User: How can a small helical binder cover a site where greasy helix side chains sit among polar loops and charges of both signs? The target is glutamate mutase sigma subunit 2.

Target sequence: MRTVILGVIGSDAHVVGITILERAFEAAGFNVVNLGVQSSQSEFIDAADEHDAEAILVSSLYGHAEQDCQGFQQQINEAGLDVTTYIGGNLAVGQDSFEETRETFKALGFDRVFNSETDPEEAIEALKADLGHRSREEASSEKVQLGS

Starting binder, 70 residues: SREERRRLRREAIKLFFKIDDPAAPFLEELRRLSKRARGRRRRRLDRLKRLFEEMLKAAINALLDFFERQ

Computed backbone of the complex, before any changes:
Amino acid sequence: MRTVILGVIGSDAHVVGITILERAFEAAGFNVVNLGVQSSQSEFIDAADEHDAEAILVSSLYGHAEQDCQGFQQQINEAGLDVTTYIGGNLAVGQDSFEETRETFKALGFDRVFNSETDPEEAIEALKADLGHRSREEASSEKVQLGS
Amino acid sequence: SREERRRLRREAIKLFFKIDDPAAPFLEELRRLSKRARGRRRRRLDRLKRLFEEMLKAAINALLDFFERQ
């Protein structure tokens, strides 16, 4: 069973969205570890390590996500985690467009960026595709090693 | 009808999102108060914050359970 870590990063305390997201991912067959609100980078990383998670799903509705996520990908790498990372919510600050916002969070290292109006099913299908692609890459790497 | 139930469910969820608007600042204020507090007062504030968060989670889950049983 594929495990995902879900939570709201920083000081943000918006509970309803992550609760709905948790139920949607569970219904799609994922094992969801929901950290709740006001979670630190280290709490996400520790949970991902403890549960052998395949993905980290970050929510933020408060507009502080860029600051809260500074250095997050480096910390994930230093912890030795190979995880898919998503972020969603109300991420834009000021008059930034969604594309400017998406570029910002992609540059921070997130694999995918969603807005607050994204249906959970879109994120679920994206994750299934991303995890399926990783499985094919692992099989190819294994095949090359056996052939050498 | 099934379509009416789905529309009603979506509208009910939208109303719950409106609860987040005042609830999140309340939880944030509890966090700020907790960070300034020490010892027993801090632990009480942290417990209150967790209780309120769990109450919100329970409410949305009960709503979703209700519609799943229709």

Expert: It has to bury nonpolar surface while finding partners for polar groups that lose their water. This design brings two helices to the task. The structures and binding effects described here, however plausible, are computed rather than measured.

User: Binder Glu28, in the first helix, touches and hydrogen-bonds to target Tyr62, near target Asp12. What does glutamate 28 to methionine do?

Expert: Predicted affinity increases, and this variant becomes the working design. Methionine rests against target Ser11 and Tyr62, while binder Arg31 and Glu53 lose some packing. Removing a negative charge beside Asp12 probably outweighs the lost hydrogen bond.

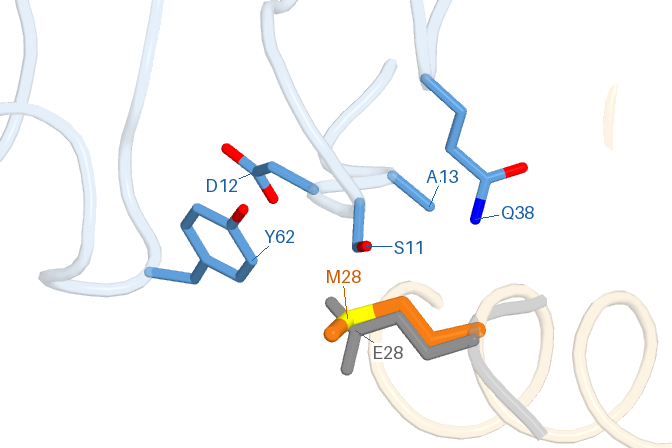
Glutamate 28 to methionine, with the old side chain gray, the new one orange, and target residues including Ser11, Asp12 and Tyr62 blue. Dashes in these pictures mark polar contacts in a single prediction; some don't hold up in repeat predictions, and the text doesn't count them.

User: Binder Asp20 touches target His14 and Val16 and hydrogen-bonds to the backbone of Val15 and Val16. Binder Leu64, in the second helix, meets target Arg23. What about aspartate 20 to leucine with leucine 64 to tryptophan?

Expert: The pair scores far below the working design. No reliable bound arrangement emerges. Leucine's side chain cannot make those hydrogen bonds, but tryptophan's bulk could also be responsible.

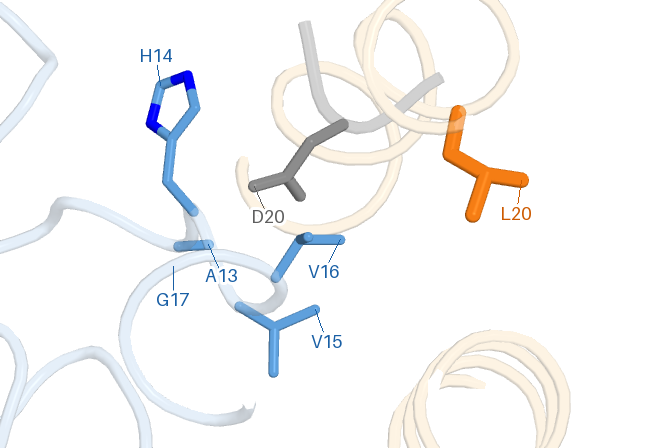
Aspartate 20 to leucine, overlaid on the earlier design's pose beside target His14, Val15 and Val16.

User: And phenylalanine 16 to leucine, where the first helix touches target Val16?

Expert: This scores above the working design and replaces it. Leucine still meets Val16, binder Leu27 gains a backbone hydrogen bond with target Gln38, and binder Arg31 and Glu53 recover their packing. A smaller side chain may let the helices settle better.

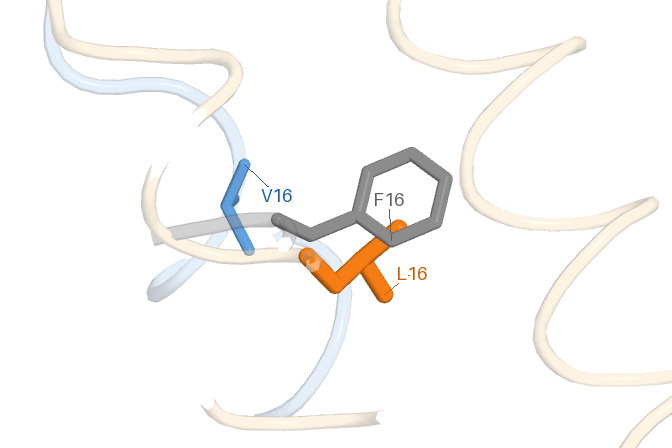
Phenylalanine 16 to leucine beside target Val16.

User: Neighboring binder Phe17 lies across target Val16, Gly17 and Ile20. How does phenylalanine 17 to histidine fare?

Expert: Predicted affinity decreases. Histidine reaches only Val16, so the smaller, more polar ring probably covers this nonpolar patch less well in this design.

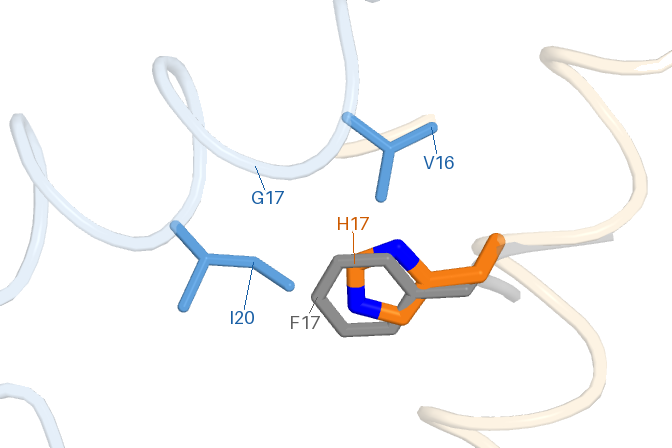
Phenylalanine 17 to histidine with target Val16, Gly17 and Ile20.

User: Suppose that swap comes with serine 1 to glycine, leucine 27 to isoleucine and glutamate 53 to valine. Binder Ser1 has no steady partner, Leu27 meets target Ala13 and Gln38, and Glu53 touches target Val37 and bonds to its backbone.

Expert: The variant scores about level, so the working design stays. His17 again reaches only Val16, Ile27 keeps Ala13, Val53 just grazes Val37, and Gly1 stays free. Something may offset the histidine's cost, but the contacts do not reveal what.

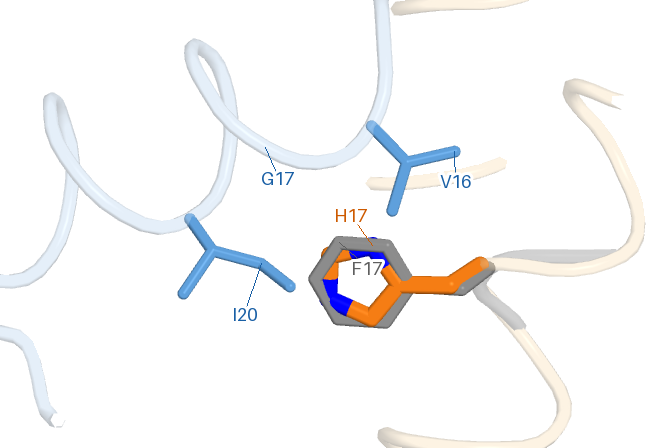
Phenylalanine 17 to histidine in the combined variant, near target Val16, Gly17 and Ile20.

User: What about arginine 31 to aspartate with leucine 45 to asparagine? Binder Arg31 lies against target Ser11 and Gln38, while Leu45 has no lasting target contact.

Expert: Predicted affinity is essentially unchanged, and neither swap is kept. Asp31 hydrogen-bonds to Ser11 and still touches Gln38, while Asn45 finds no partner. These neutral polar neighbors seem to accept either charge.

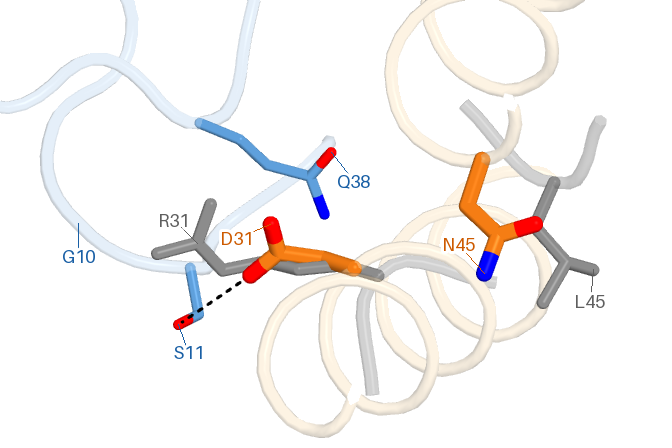
Arginine 31 to aspartate and leucine 45 to asparagine, with target Gly10, Ser11 and Gln38.

User: Binder Leu27 and Lys49 both hydrogen-bond to target Gln38, and Leu27 touches target Ala13. What follows from leucine 27 to isoleucine plus lysine 49 to histidine?

Expert: The result scores below the working design. His49 still bonds to Gln38, but Ile27 keeps only Ala13, and binder Met28 replaces Arg31 against target Ser11. Histidine may be a poorer partner than the long, charged lysine, though neither swap is isolated.

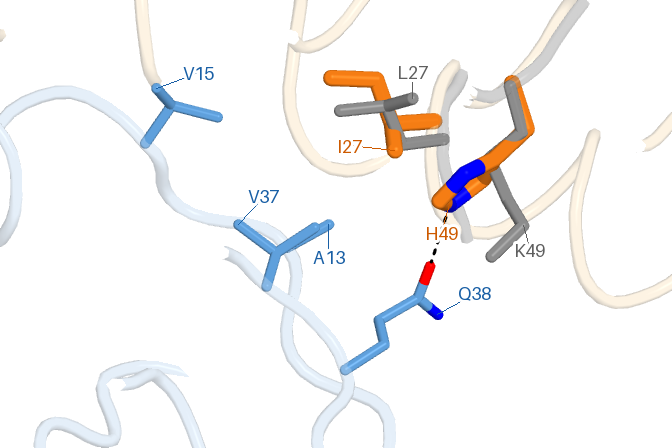
Leucine 27 to isoleucine and lysine 49 to histidine, near target Ala13, Val37 and Gln38.

User: What does aspartate 20 to glutamine do alone, given the aspartate's bonds to the backbone of target Val15 and Val16?

Expert: Predicted affinity decreases sharply. Glutamine keeps those bonds, although binder Ile60 loses target Val15. Those valines begin a helix, where exposed backbone NH groups favor a negative charge, so a neutral amide is probably a poor substitute.

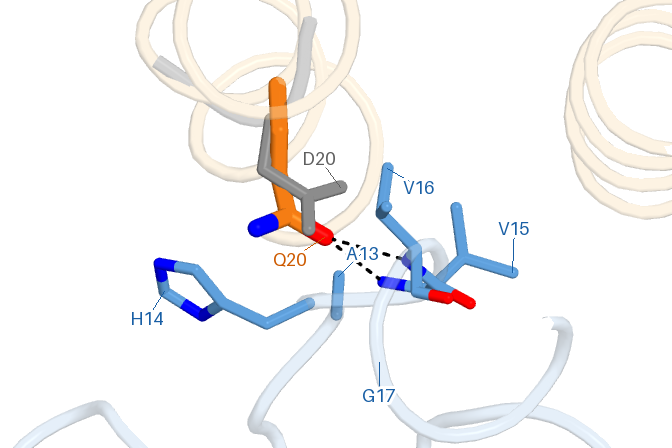
Aspartate 20 to glutamine beside target His14, Val15 and Val16.

User: Then take aspartate 20 to glutamate at that backbone site, with leucine 16 to methionine, alanine 24 to arginine and arginine 31 to alanine. On the target, Leu16 touches Val16, Ala24 touches Ala13 and His14, and Arg31 touches Ser11 and Gln38.

Expert: Together they score far below the working design. Glu20 and Met16 retain their partners, Arg24 adds a hydrogen bond to His14, and Ala31 hardly reaches Gln38. Binder Phe17 loses target Gly17 and Ile20, with binder Ile13 picking up Ile20. Longer side chains at 20 and 24 may displace the helix, but the blame cannot be assigned.

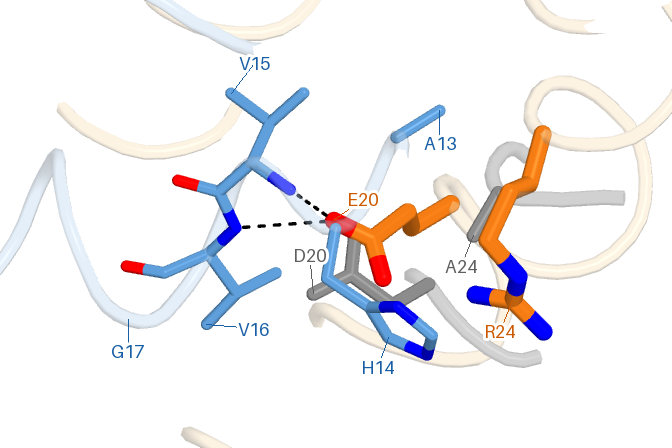
Aspartate 20 to glutamate and alanine 24 to arginine, along target Ala13 through Gly17.

User: Binder Leu64 now sits against target Ile20 and Arg23. What about leucine 64 to tyrosine?

Expert: It scores below the working design. Tyrosine touches the same residues and binder Glu53 gains target Gly36, but binder Glu68 loses its salt bridge to Arg23. The larger ring may disturb that pairing.

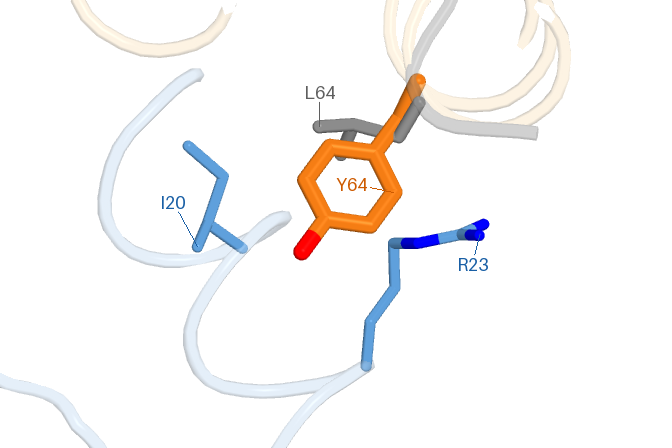
Leucine 64 to tyrosine with target Ile20 and Arg23.

User: Consider leucine 27 to phenylalanine, glutamate 53 to alanine, asparagine 61 to glutamine and glutamate 68 to leucine. Leu27 meets target Ala13 and Gln38, Glu53 holds target Val37, and Asn61 and Glu68 bond to target Arg23.

Expert: There is a large decrease in predicted affinity. Phe27 touches target Ala13 and Val15, Gln61 shifts to target Thr19, and binder Ile19 gains target Val16, while Ala53 and Leu68 have no steady partners. The combined loss of polar bonds, including those to Arg23, is a likely cause.

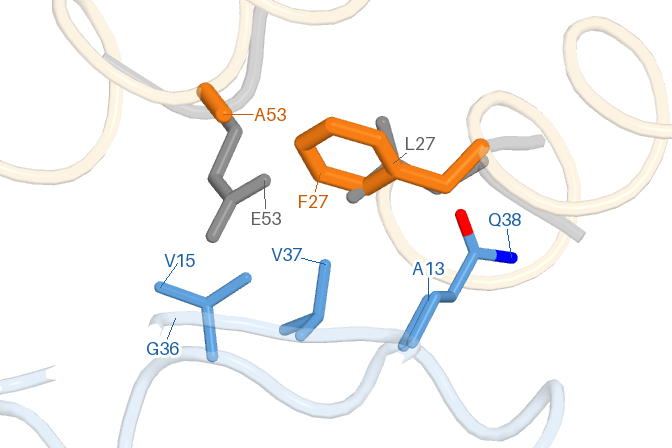
Leucine 27 to phenylalanine and glutamate 53 to alanine, near target Ala13, Val15, Val37 and Gln38.

User: How about leucine 56 to tyrosine, where the second helix covers target Val15?

Expert: Predicted affinity decreases. Tyrosine still touches Val15, so the contacts offer no explanation, though a large ring with a hydroxyl may fit less comfortably.

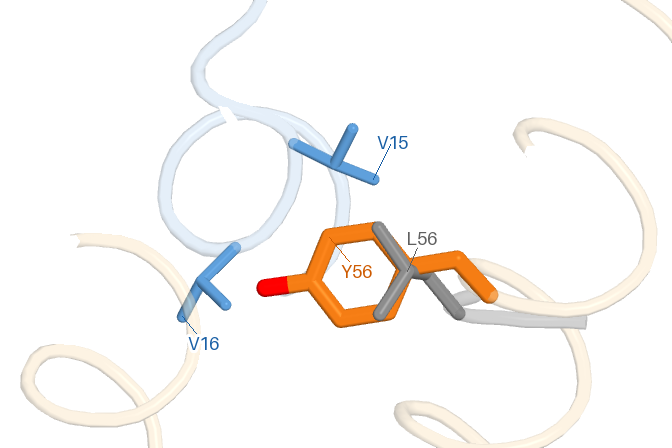
Leucine 56 to tyrosine beside target Val15 and Val16.

User: Binder Met28 currently leans on target Tyr62. What does methionine 28 to phenylalanine give?

Expert: A variant that scores below the working design. The ring spreads over target Ser11, Asp12, Ala13 and Tyr62, while binder Ile60 loses target Val15. Flexible methionine probably suits these loops better, even though it touches less.

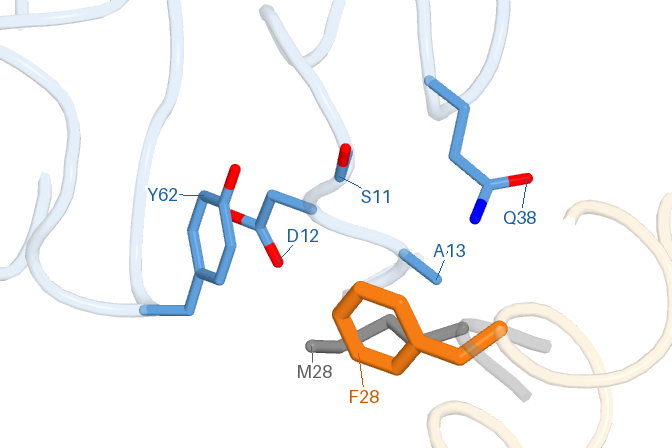
Methionine 28 to phenylalanine among target Ser11, Asp12, Ala13 and Tyr62.

User: What if leucine 27 to isoleucine accompanies isoleucine 60 to threonine? Leu27 meets target Ala13 and Gln38, and Ile60 touches target Val15, Val16 and Thr19.

Expert: Predicted affinity increases, and both swaps enter the working design. Ile27 keeps only Ala13, and Thr60 only Thr19. Binder Asp20 and Glu53 now press against Val15, although Glu53 loses its bond to target Val37, and binder Met28 takes over target Ser11 from Arg31. The smaller threonine may allow closer seating, but the gain belongs to the pair.

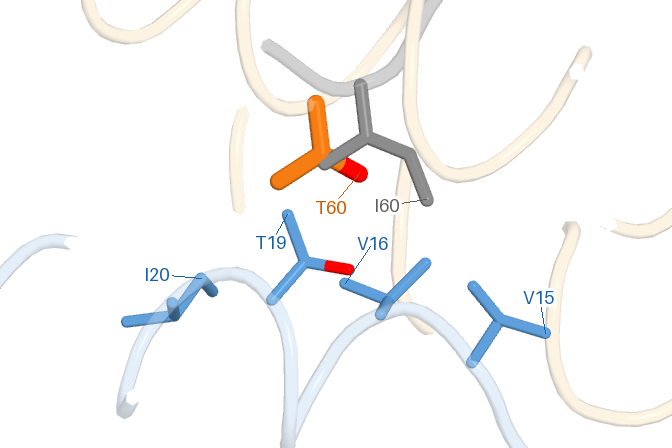
Isoleucine 60 to threonine near target Val15, Val16 and Thr19.

User: Binder Asp20 now nestles against target His14, Val15 and Val16, its backbone bonds intact. What about aspartate 20 to asparagine?

Expert: That scores far below the working design. Asparagine preserves the hydrogen bonds and loses only the packing against Val15. Since it is nearly the same size as aspartate, the missing charge is the likeliest reason.

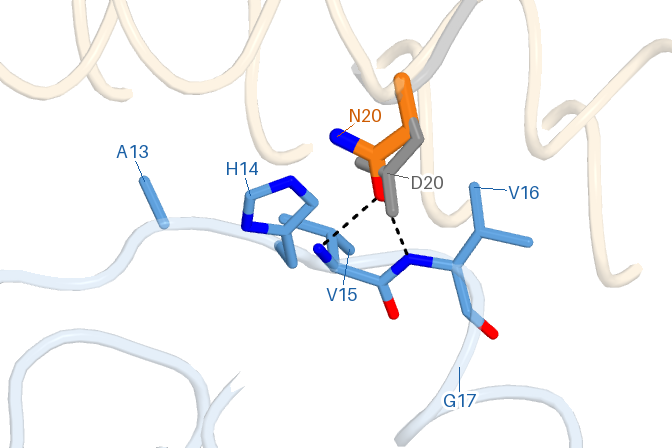
Aspartate 20 to asparagine beside target His14, Val15 and Val16.

User: Binder Lys57, in the second helix, forms a salt bridge with target Glu22. What happens with lysine 57 to glutamate?

Expert: Predicted affinity holds about steady, and the swap is not kept. Glutamate gives up the bridge and touches target Val15. The bridge may be worth little, as is common when water competes for both charges.

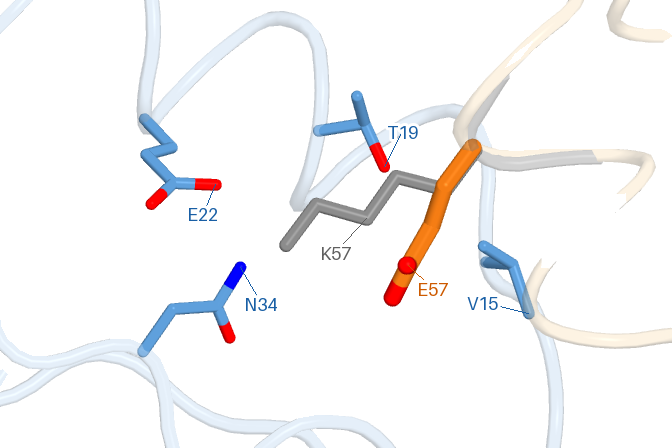
Lysine 57 to glutamate with target Val15, Thr19 and Glu22.

User: And arginine 5 to leucine, phenylalanine 17 to histidine, lysine 57 to arginine and arginine 69 to alanine? Binder Arg5 and Arg69 lack steady target contacts, Phe17 covers target Val16, Gly17 and Ile20, and Lys57 pairs with target Glu22.

Expert: This variant scores above the working design, so all four swaps carry forward. Arg57 keeps the bridge, His17 touches only Val16, and Leu5 and Ala69 stay off the target. The contacts do not explain the gain. Histidine alone is unfavorable in the earlier design, so its companions or the changed background may compensate.

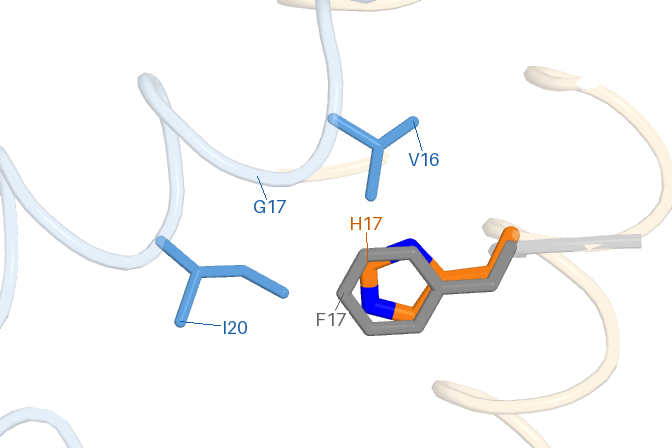
Phenylalanine 17 to histidine in this combination, facing target Val16, Gly17 and Ile20.

User: Binder Arg31 now bonds to the backbone of target Gly10 and touches Gln38, while Arg57 pairs with target Glu22. What about arginine 31 to glutamine with arginine 57 to histidine?

Expert: The variant scores about even with the working design, which stays. Gln31 hydrogen-bonds to Gln38, His57 bonds to Glu22 and touches target Thr19, and binder Glu53 loses target Val15. Ordinary hydrogen bonding seems able to stand in for the arginines.

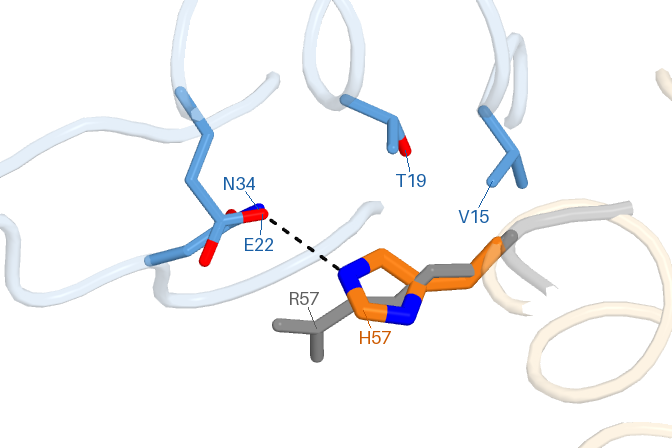
Arginine 57 to histidine near target Thr19 and Glu22.

User: Which design comes out best overall?

Expert: The one carrying Leu5, Leu16, His17, Ile27, Met28, Arg57, Thr60 and Ala69. It scores far above the start, with a confidently predicted interface.

Its sequence: SREELRRLRREAIKLLHKIDDPAAPFIMELRRLSKRARGRRRRRLDRLKRLFEEMLRAATNALLDFFEAQ

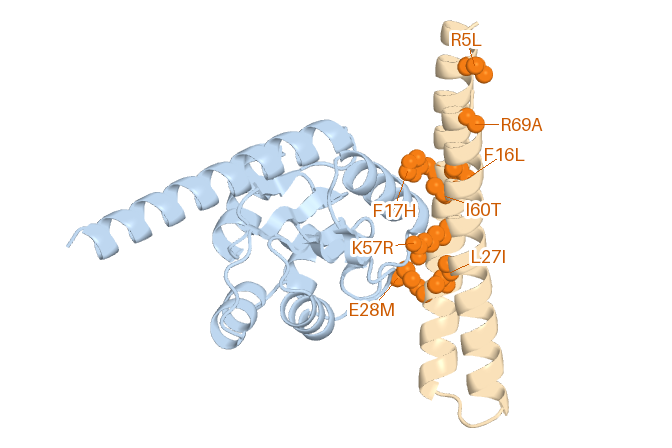
The whole final complex, with the target pale blue, the binder pale orange, and side chains that differ from the start as orange spheres.

User: What does this target want from a binder?

Expert: Above all, the predictions favor aspartate at binder position 20, placing a short, negative side chain against the backbone of target Val15 and Val16. Around it they favor moderately sized nonpolar side chains: Leu16 on target Val16, Leu56 on Val15, Leu64 on Ile20 and Met28 on Tyr62. Binder Ile27 and Thr60 are favored as a pair.

The best design also keeps a small Ala24, Lys49 bonded to target Gln38, and Asn61, Asp65 and Glu68 around target Arg23, though none is tested alone. Binder positions 31 and 57 appear to accept varied polar residues, while histidine at 17 fares well only in combination. The predictions argue against neutral amides at 20, aromatic rings at 16, 28, 56 and 64, and swaps that strip polar partners from target Arg23.